Researcher: A methionine flanked by two others along one helix marks this site on a cyclic nucleotide-binding domain-containing protein from Pseudomonadota.

The target sequence is: MTRLIINSFIYSAALLMIPLEKIIVLNKVPLFAMLKTEDLHMISTIATEEAYEGGHVLFYEGDIGDKLFIIVSGAVTILKNKDGVEVPLITLKENEILGELALFDAETRTATARCTGPCTFLVIERNDIEQLAHEYPAIAFGFIKALMSRMRGMINNKK

The starting 70-residue minibinder is: PGPAEIERLRRLFLPAYAILLARYDRYLAAQMAADPGDPESMRRWDQAADDFEPAINDFEVKMGNYLNAL

Predicted structure:
Amino acid sequence: MTRLIINSFIYSAALLMIPLEKIIVLNKVPLFAMLKTEDLHMISTIATEEAYEGGHVLFYEGDIGDKLFIIVSGAVTILKNKDGVEVPLITLKENEILGELALFDAETRTATARCTGPCTFLVIERNDIEQLAHEYPAIAFGFIKALMSRMRGMINNKK
Amino acid sequence: PGPAEIERLRRLFLPAYAILLARYDRYLAAQMAADPGDPESMRRWDQAADDFEPAINDFEVKMGNYLNAL
């Protein structure tokens, strides 16, 4: 039992990427397609790994948003409350992001995010990305461009 | 561009971002309520999209102007 728990923890910790591996993951994410390697390196230094089992709720609608999540593996369903019932809106998959609205004065989450199955993420805290975006506007521009693309995609997919 | 022009551009894009987030929230609510069996719900979703898209475009222009000035 103890060795199995320690091995599970070590396996979860073994998902801790070295900086080069984080840069490779970040480079696959459309959000970062416009960023130079040095910008990706800076993001990699503030990104941390998190792993959760299926059914885990990353955040609830109305929570204060303080983290951005990049899906390394797994899928996340976005849900919104309608009259006490959670209604799924969209499922996000590997190399997609969520929680990005909190980066730019959005104080609370607009929806609930739940892991569909086991998930791993790179996680960036709001304060860290705000500091980088202040010093390196190209990073802020990359995030905003990806957000705009997602928003336009939602409108285009409506019909 | 000098510091005053940069601050002027910043003061333009920040309110546009607030409008964008409000329209995004309205769009998500309308999408959630949309039901192909209810034509009124579909029209409300259409209207929310029509309101949302100009906010996206306006913010993109203002944010771009600010970033180009840095």
């Amino acid at each position: 039992m103890t060795r199995l728990i320690i091995n599970s923890f070590i396996y979860s910790a073994a998902l801790l990427m070295i900086p080069l591996e984080k840069i490779i993951v970040l480079n696959k994410v459309p959000l970062f397609a416009m960023l130079k390697t040095e910008d990706l390196h800076m993001i990699s230094t503030i990104a941390t790994e998190e792993a959760y089992e299926g059914g885990h709720v990353l955040f609830y609608e109305g929570d204060i948003g303080d983290k951005l999540f990049i899906i390394v593996s797994g899928a996340v369903t976005i849900l919104k409350n309608k009259d006490g019932v959670e209604v799924p809106l969209i499922t996000l998959k590997e190399n997609e992001i969520l929680g990005e609205l909190a980066l730019f004065d959005a104080e609370t989450r607009t929806a609930t995010a739940r892991c569909t199955g086991p998930c791993t993420f790179l996680v960036i805290e709001r304060n860290d990305i705000e500091q980088l975006a202040h010093e390196y506007p190209a990073i802020a521009f990359g995030f905003i461009k990806a957000l705009m693309s997602r928003m336009r995609g939602m409108i285009n997919n409506k019909k | 561009p000098g510091p005053a022009e940069i601050e002027r551009l910043r003061r333009l894009f920040l309110p546009a971002y607030a409008i964008l987030l409000a329209r995004y929230d309205r769009y998500l609510a309308a999408q959630m309520a949309a039901d192909p069996g209810d034509p009124e719900s579909m029209r409300r979703w259409d209207q929310a999209a029509d309101d949302f898209e100009p906010a996206i475009n306006d913010f993109e222009v203002k944010m771009g102007n600010y970033l180009n000035a840095l």

How should I read the comparisons?

Modeller: Every structure, and every gain, loss or neutral effect, is computed rather than measured. Swaps are always in the binder, which meets the target through two helices. Residues numbered above 70 belong to the target.

Researcher: In the binder's second helix, F52 rests against target M151 and I155. What's the verdict on F52->L?

Modeller: Favourable: predicted binding improves, and this becomes the running best. Leucine keeps both partners, although binder E53 loses touch with I155. A smaller hydrophobic side chain may fit here more comfortably than a ring.

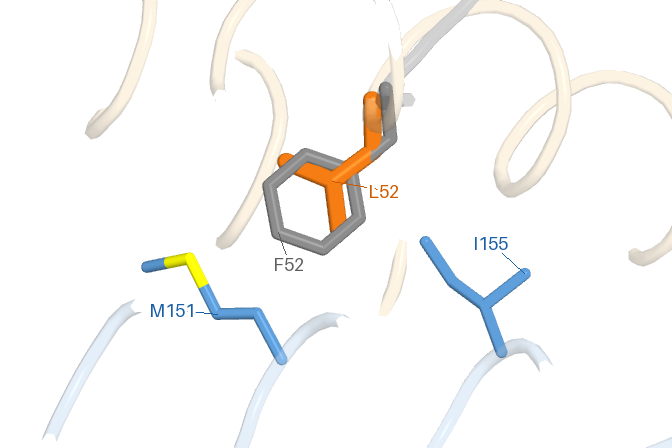
F52->L beside target M151 and I155, with the old side chain gray, the new one orange and target residues blue. The close-ups each come from a single predicted structure, whose polar contacts are dashed; the discussion ignores those that don't recur across predictions.

Researcher: On the same helix, W45 touches target K158, and I56 touches M148, M151 and R152. Does W45->D/I56->L compromise recognition?

Modeller: Yes, predicted recognition is badly compromised, so the running best stays. No reliable bound arrangement emerges. Losing the ring against lysine or changing the branching beside the methionines could be responsible, but the effects can't be separated.

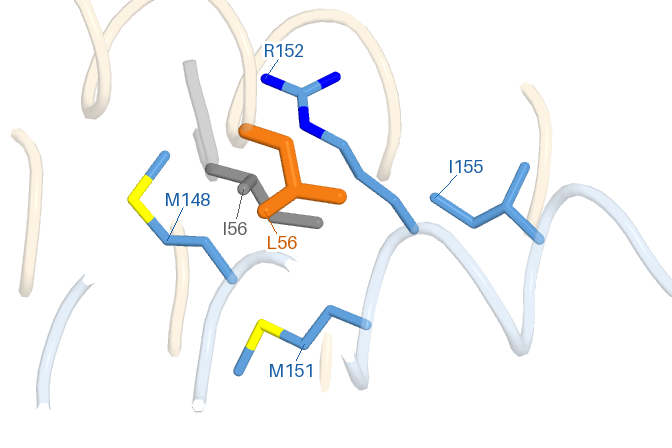
I56->L with target M148, M151, R152 and I155.

Researcher: L21, in the first helix, lies against target L101. Is binding preserved, improved or reduced following L21->N?

Modeller: Reduced, in the prediction, so leucine stays. Asparagine only grazes target D105 and E107. Binder D25 also loses its salt bridge to K80, while binder L28 and M32 lose L89 and V87, respectively. A short polar group probably can't replace leucine's hydrophobic fit.

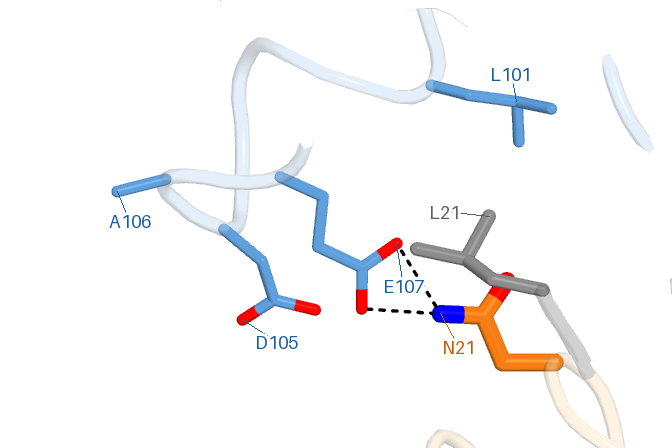
L21->N with target L101, D105, A106 and E107.

Researcher: Back to I56, among target M148, M151 and R152. Relative to the running best, would I56->Y be expected to raise or lower binding?

Modeller: Lower it, most likely by a lot, and isoleucine stays. The variant can't be placed on the target with confidence. My inference is that this spot is shaped for isoleucine and lacks room for tyrosine.

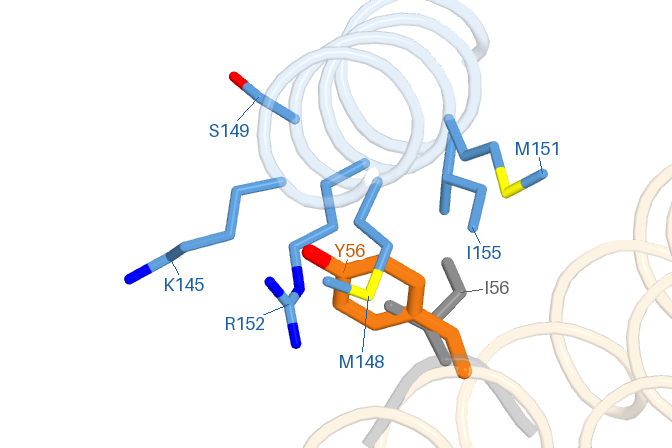
I56->Y laid onto the earlier design's pose, with target residues including M148, M151 and R152.

Researcher: In the first helix, D25 forms a salt bridge with target K80, and A29 has no consistent partner. Following D25->R/A29->L, how does the binder compare with the running best?

Modeller: It is predicted to bind better, and both swaps carry forward. R25 lies along target E107 and hydrogen-bonds to the T108 backbone, while L29 meets T110. Binder L21 gains F104 as Y17 loses it, L28 trades L89 for L101, and M32 loses K82. The longer side chains plausibly help by reaching the target's loop, though neither earns the credit alone.

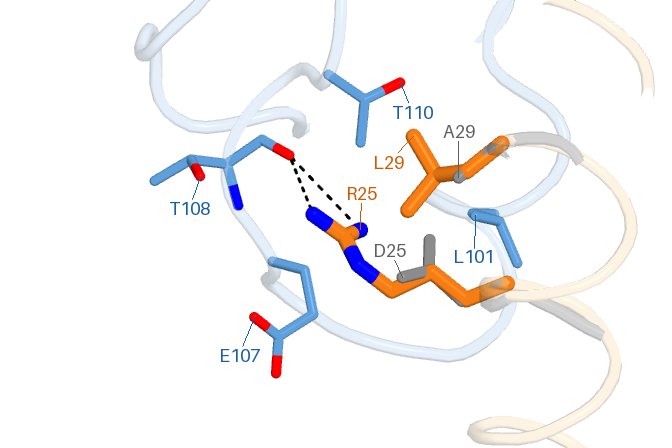
D25->R/A29->L with target L101, E107, T108 and T110, the old binder laid onto the new pose.

Researcher: Y17, also in the first helix, now just brushes target F104, and R25 holds E107 and T108. What's the verdict on Y17->A/R25->Y?

Modeller: Unfavourable, with much weaker predicted binding, so neither is kept. There is no trustworthy complex to inspect. Tyrosine may fail to reproduce arginine's hold on the loop, but shrinking position 17 could also matter.

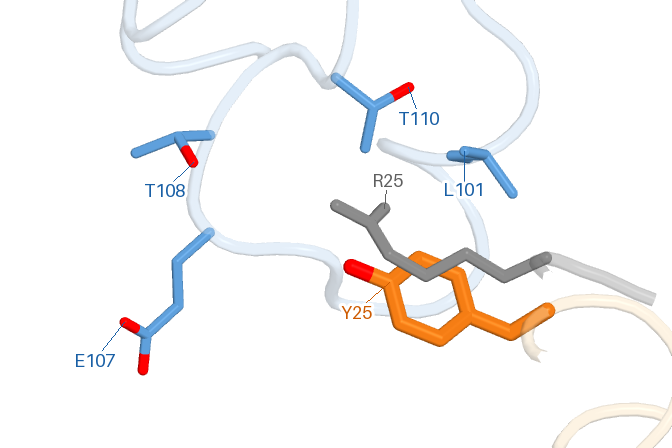
R25->Y with target L101, E107, T108 and T110.

Researcher: First-helix Y24 hydrogen-bonds to target E100 and nestles among L101, L147, M151 and M154. Second-helix D46 pairs with K158. Does Y24->V/D46->N compromise recognition?

Modeller: Yes, severely in the prediction, and the running best stands. The binder's placement is uncertain. Valine lacks tyrosine's reach and hydroxyl, and asparagine lacks aspartate's charge, so either loss could contribute.

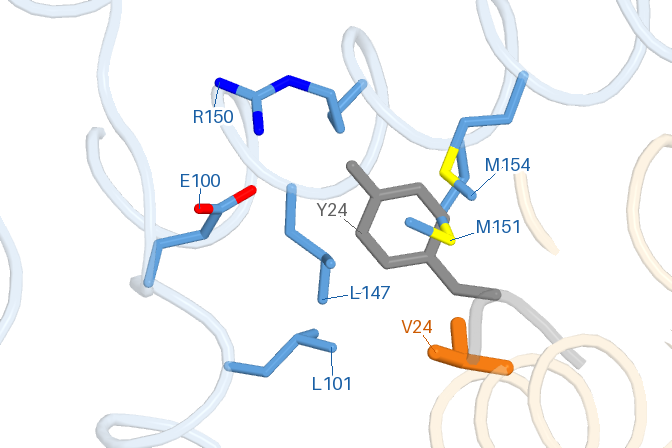
Y24->V with target E100, L101, L147, R150, M151 and M154.

Researcher: In the second helix, W45 leans on target K158, and L52 on M151 and I155. Is binding preserved, improved or reduced following W45->S/L52->W?

Modeller: Greatly reduced, as modelled, so both are dropped. No dependable pose appears. Tryptophan may crowd position 52, consistent with leucine outranking phenylalanine. Both rounds that remove W45 also fare poorly, but neither isolates it.

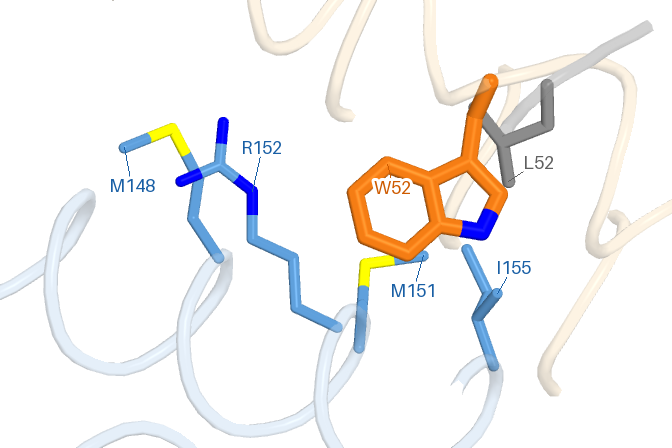
L52->W with target M148, M151, R152 and I155.

Researcher: Binder L21 now sits against target F104. Would L21->Y be expected to raise or lower binding?

Modeller: Lower it, most likely, so leucine remains. Tyrosine contacts F104 and D105, but binder R25 loses its hydrogen bond to T108. Together with the asparagine result, this suggests a preference for a medium-sized, nonpolar side chain.

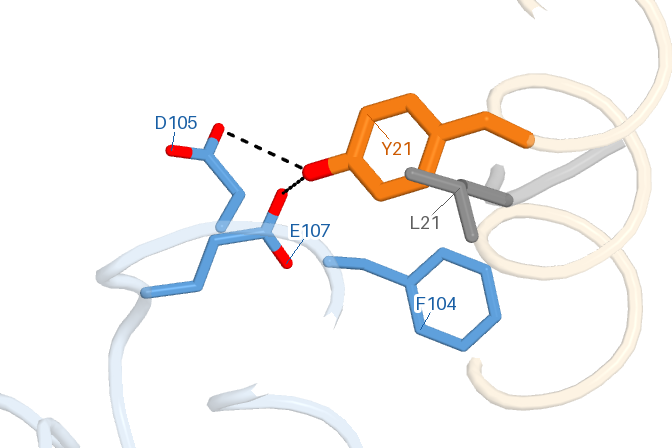
L21->Y with target F104, D105 and E107.

Researcher: First-helix Y27 rests on target M154. Following Y27->E, how does the binder compare?

Modeller: It is predicted to bind comparably, and the running best keeps tyrosine. Glutamate hardly reaches M154, while binder Y24 gains a hydrogen bond to target R150. Either the ring contributes little or the new bond offsets its loss.

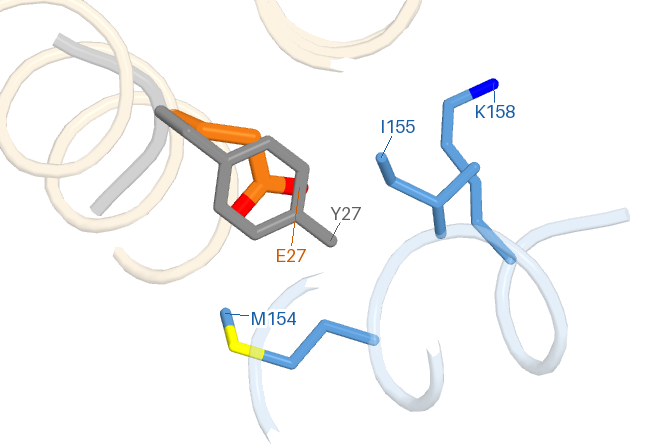
Y27->E with target M154, I155 and K158.

Researcher: Nearby, binder L29 touches target T110. What's the verdict on L29->E?

Modeller: Neutral. Predicted binding is about the same, and leucine stays. Glutamate still lies against T110, perhaps because its carbon stem supplies enough contact.

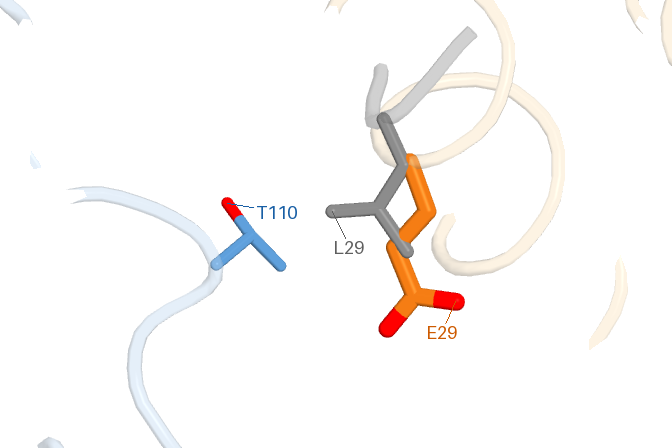
L29->E with target T110.

Researcher: Binder Y17 skims target F104, and L67, late in the second helix, touches F141. Does Y17->L/L67->E compromise recognition?

Modeller: No, predicted recognition improves, and both join the running best. L17 lightly touches target I144, while E67 keeps F141 and adds a salt bridge to K145. Binder E53, E60 and L70 gain I155, M148 and F141, respectively, and I56 loses M148. The charge pair, the smaller residue at 17 or the repacking could explain the gain.

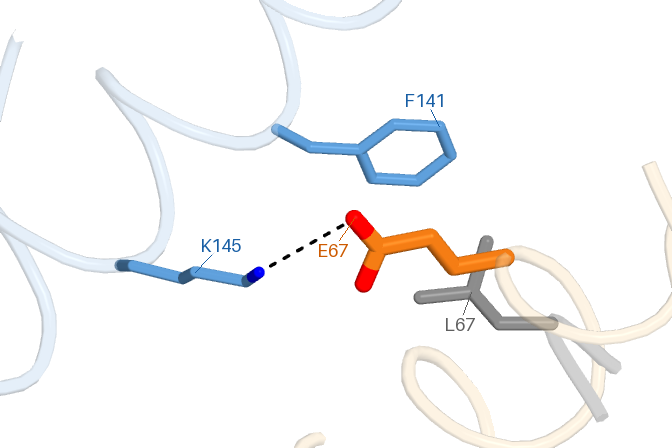
L67->E with target F141 and K145.

Researcher: First-helix A33 has no lasting target contact. Is binding preserved, improved or reduced following A33->D?

Modeller: Improved, by prediction, and aspartate carries forward. It makes only glancing contact with target K82, but binder M32 gains packing against K80 and a hydrogen bond from its own backbone to K82. The negative charge may draw this end of the helix toward those lysines.

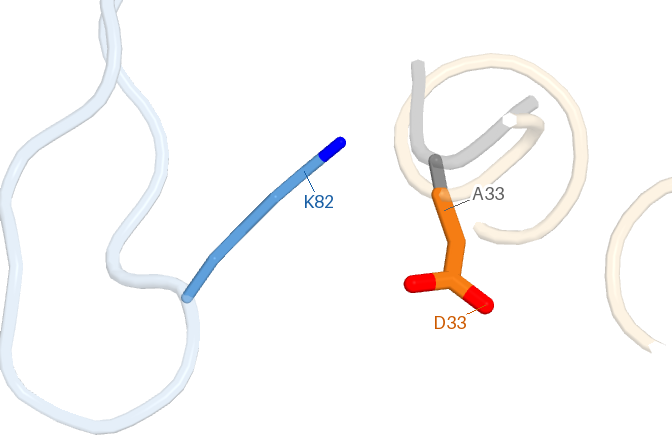
A33->D with target K82.

Researcher: Binder L29 contacts target T110, while second-helix P54 has no regular partner. Would L29->Q/P54->E be expected to raise or lower binding?

Modeller: Lower it, most likely, and neither is adopted. Q29 hydrogen-bonds to target K80 instead, and E54 remains unengaged. Binder M32 loses A111, and E53 loses I155. Since position 29 tolerates glutamate, polarity alone is an unlikely cause, and the contacts don't settle which swap is responsible.

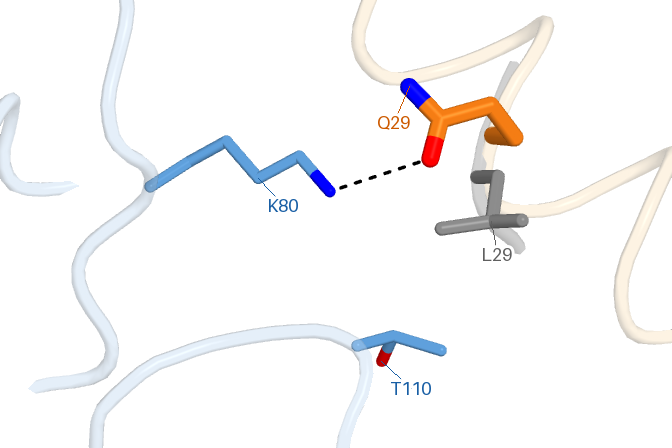
L29->Q with target K80 and T110.

Researcher: Binder E67 touches target F141 and pairs with K145. Following E67->M, how does the binder compare with the running best?

Modeller: Its modelled binding is comparable, so glutamate stays. Methionine lies against both partners without a salt bridge. Packing can apparently stand in for the charge, which cautions against crediting the earlier gain to that bridge.

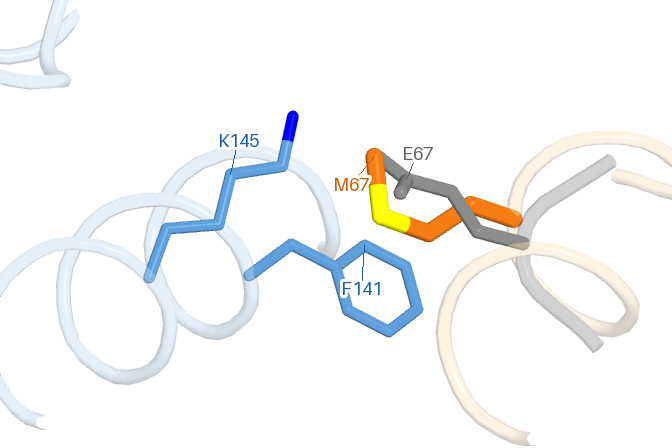
E67->M with target F141 and K145.

Researcher: Binder R25 contacts target L101, E107 and the T108 backbone, and L52 contacts M151 and I155. What's the verdict on R25->M/L52->G?

Modeller: Unfavourable, with far weaker predicted binding, and both are discarded. M25 scarcely reaches target L101 and A106, and G52 has little contact with M151 and I155. Binder Y27 gains I155, but L20 loses M151, and M32 loses A111 and its bond to K82. Methionine lacks arginine's hydrogen-bond donors, while glycine removes packing and may loosen the helix, so both could hurt.

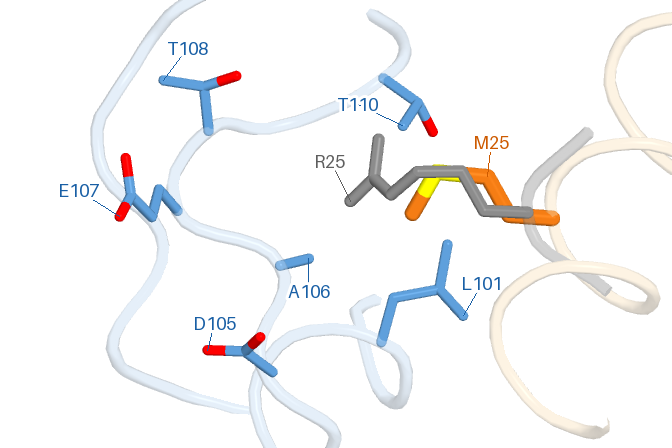
R25->M with target L101, D105, A106, E107, T108 and T110.

Researcher: In the second helix, E53 touches target I155 and forms a salt bridge with K159, while F59 sits on I144 and M148. Does E53->D/F59->Y compromise recognition?

Modeller: Yes, predicted recognition suffers, and the running best holds. D53 loses the bridge and only grazes I155. Y59 keeps its partners, but binder M63 loses I144 and L70 loses F141. Aspartate may be too short, or the added hydroxyl may disturb a nonpolar patch.

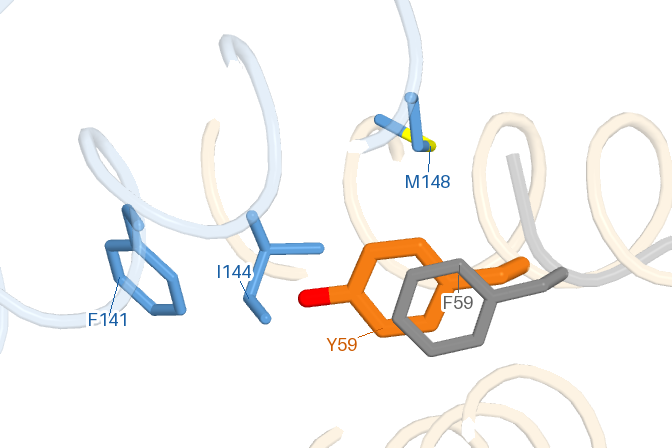
F59->Y with target F141, I144 and M148.

Researcher: Which design ranks best overall?

Modeller: The one carrying Y17->L/D25->R/A29->L/A33->D/F52->L/L67->E. It is predicted to bind far better than the start, with a confidently modelled interface.

Its sequence is: PGPAEIERLRRLFLPALAILLARYRRYLLAQMDADPGDPESMRRWDQAADDLEPAINDFEVKMGNYENAL

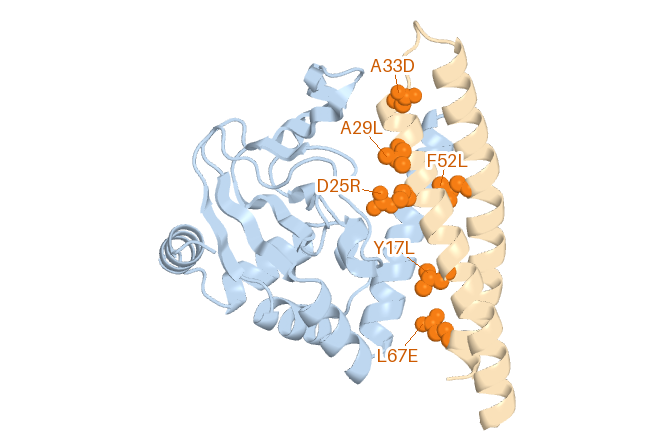
The whole final complex, with the target pale blue, the binder pale orange and side chains that differ from the start as orange spheres.

Researcher: What does this target want from a binder?

Modeller: The predictions favor closely fitted hydrophobic side chains along its methionine-rich helix, notably leucine at binder position 52 and isoleucine at 56, with F59 and M63 extending the contact. Binder Y24 spans that helix and target E100 and L101, although its contribution is never isolated. Against target F104, leucine is preferred at 21.

Around this core, they favor complementary polar groups: aspartate at 33 near target K82 and, on evidence from paired swaps, arginine at 25 reaching E107 and T108. Binder D46, E53 and E60 pair with target K158, K159 and R152, and W45 also rests on K158. Positions 27, 29 and 67 allow some variation.

They argue against aromatic rings at 21, 52 and 56, and against asparagine at 21. Removing Y24, R25 or W45, or putting glycine at 52, also looks risky, though each of those large predicted losses involves a second swap.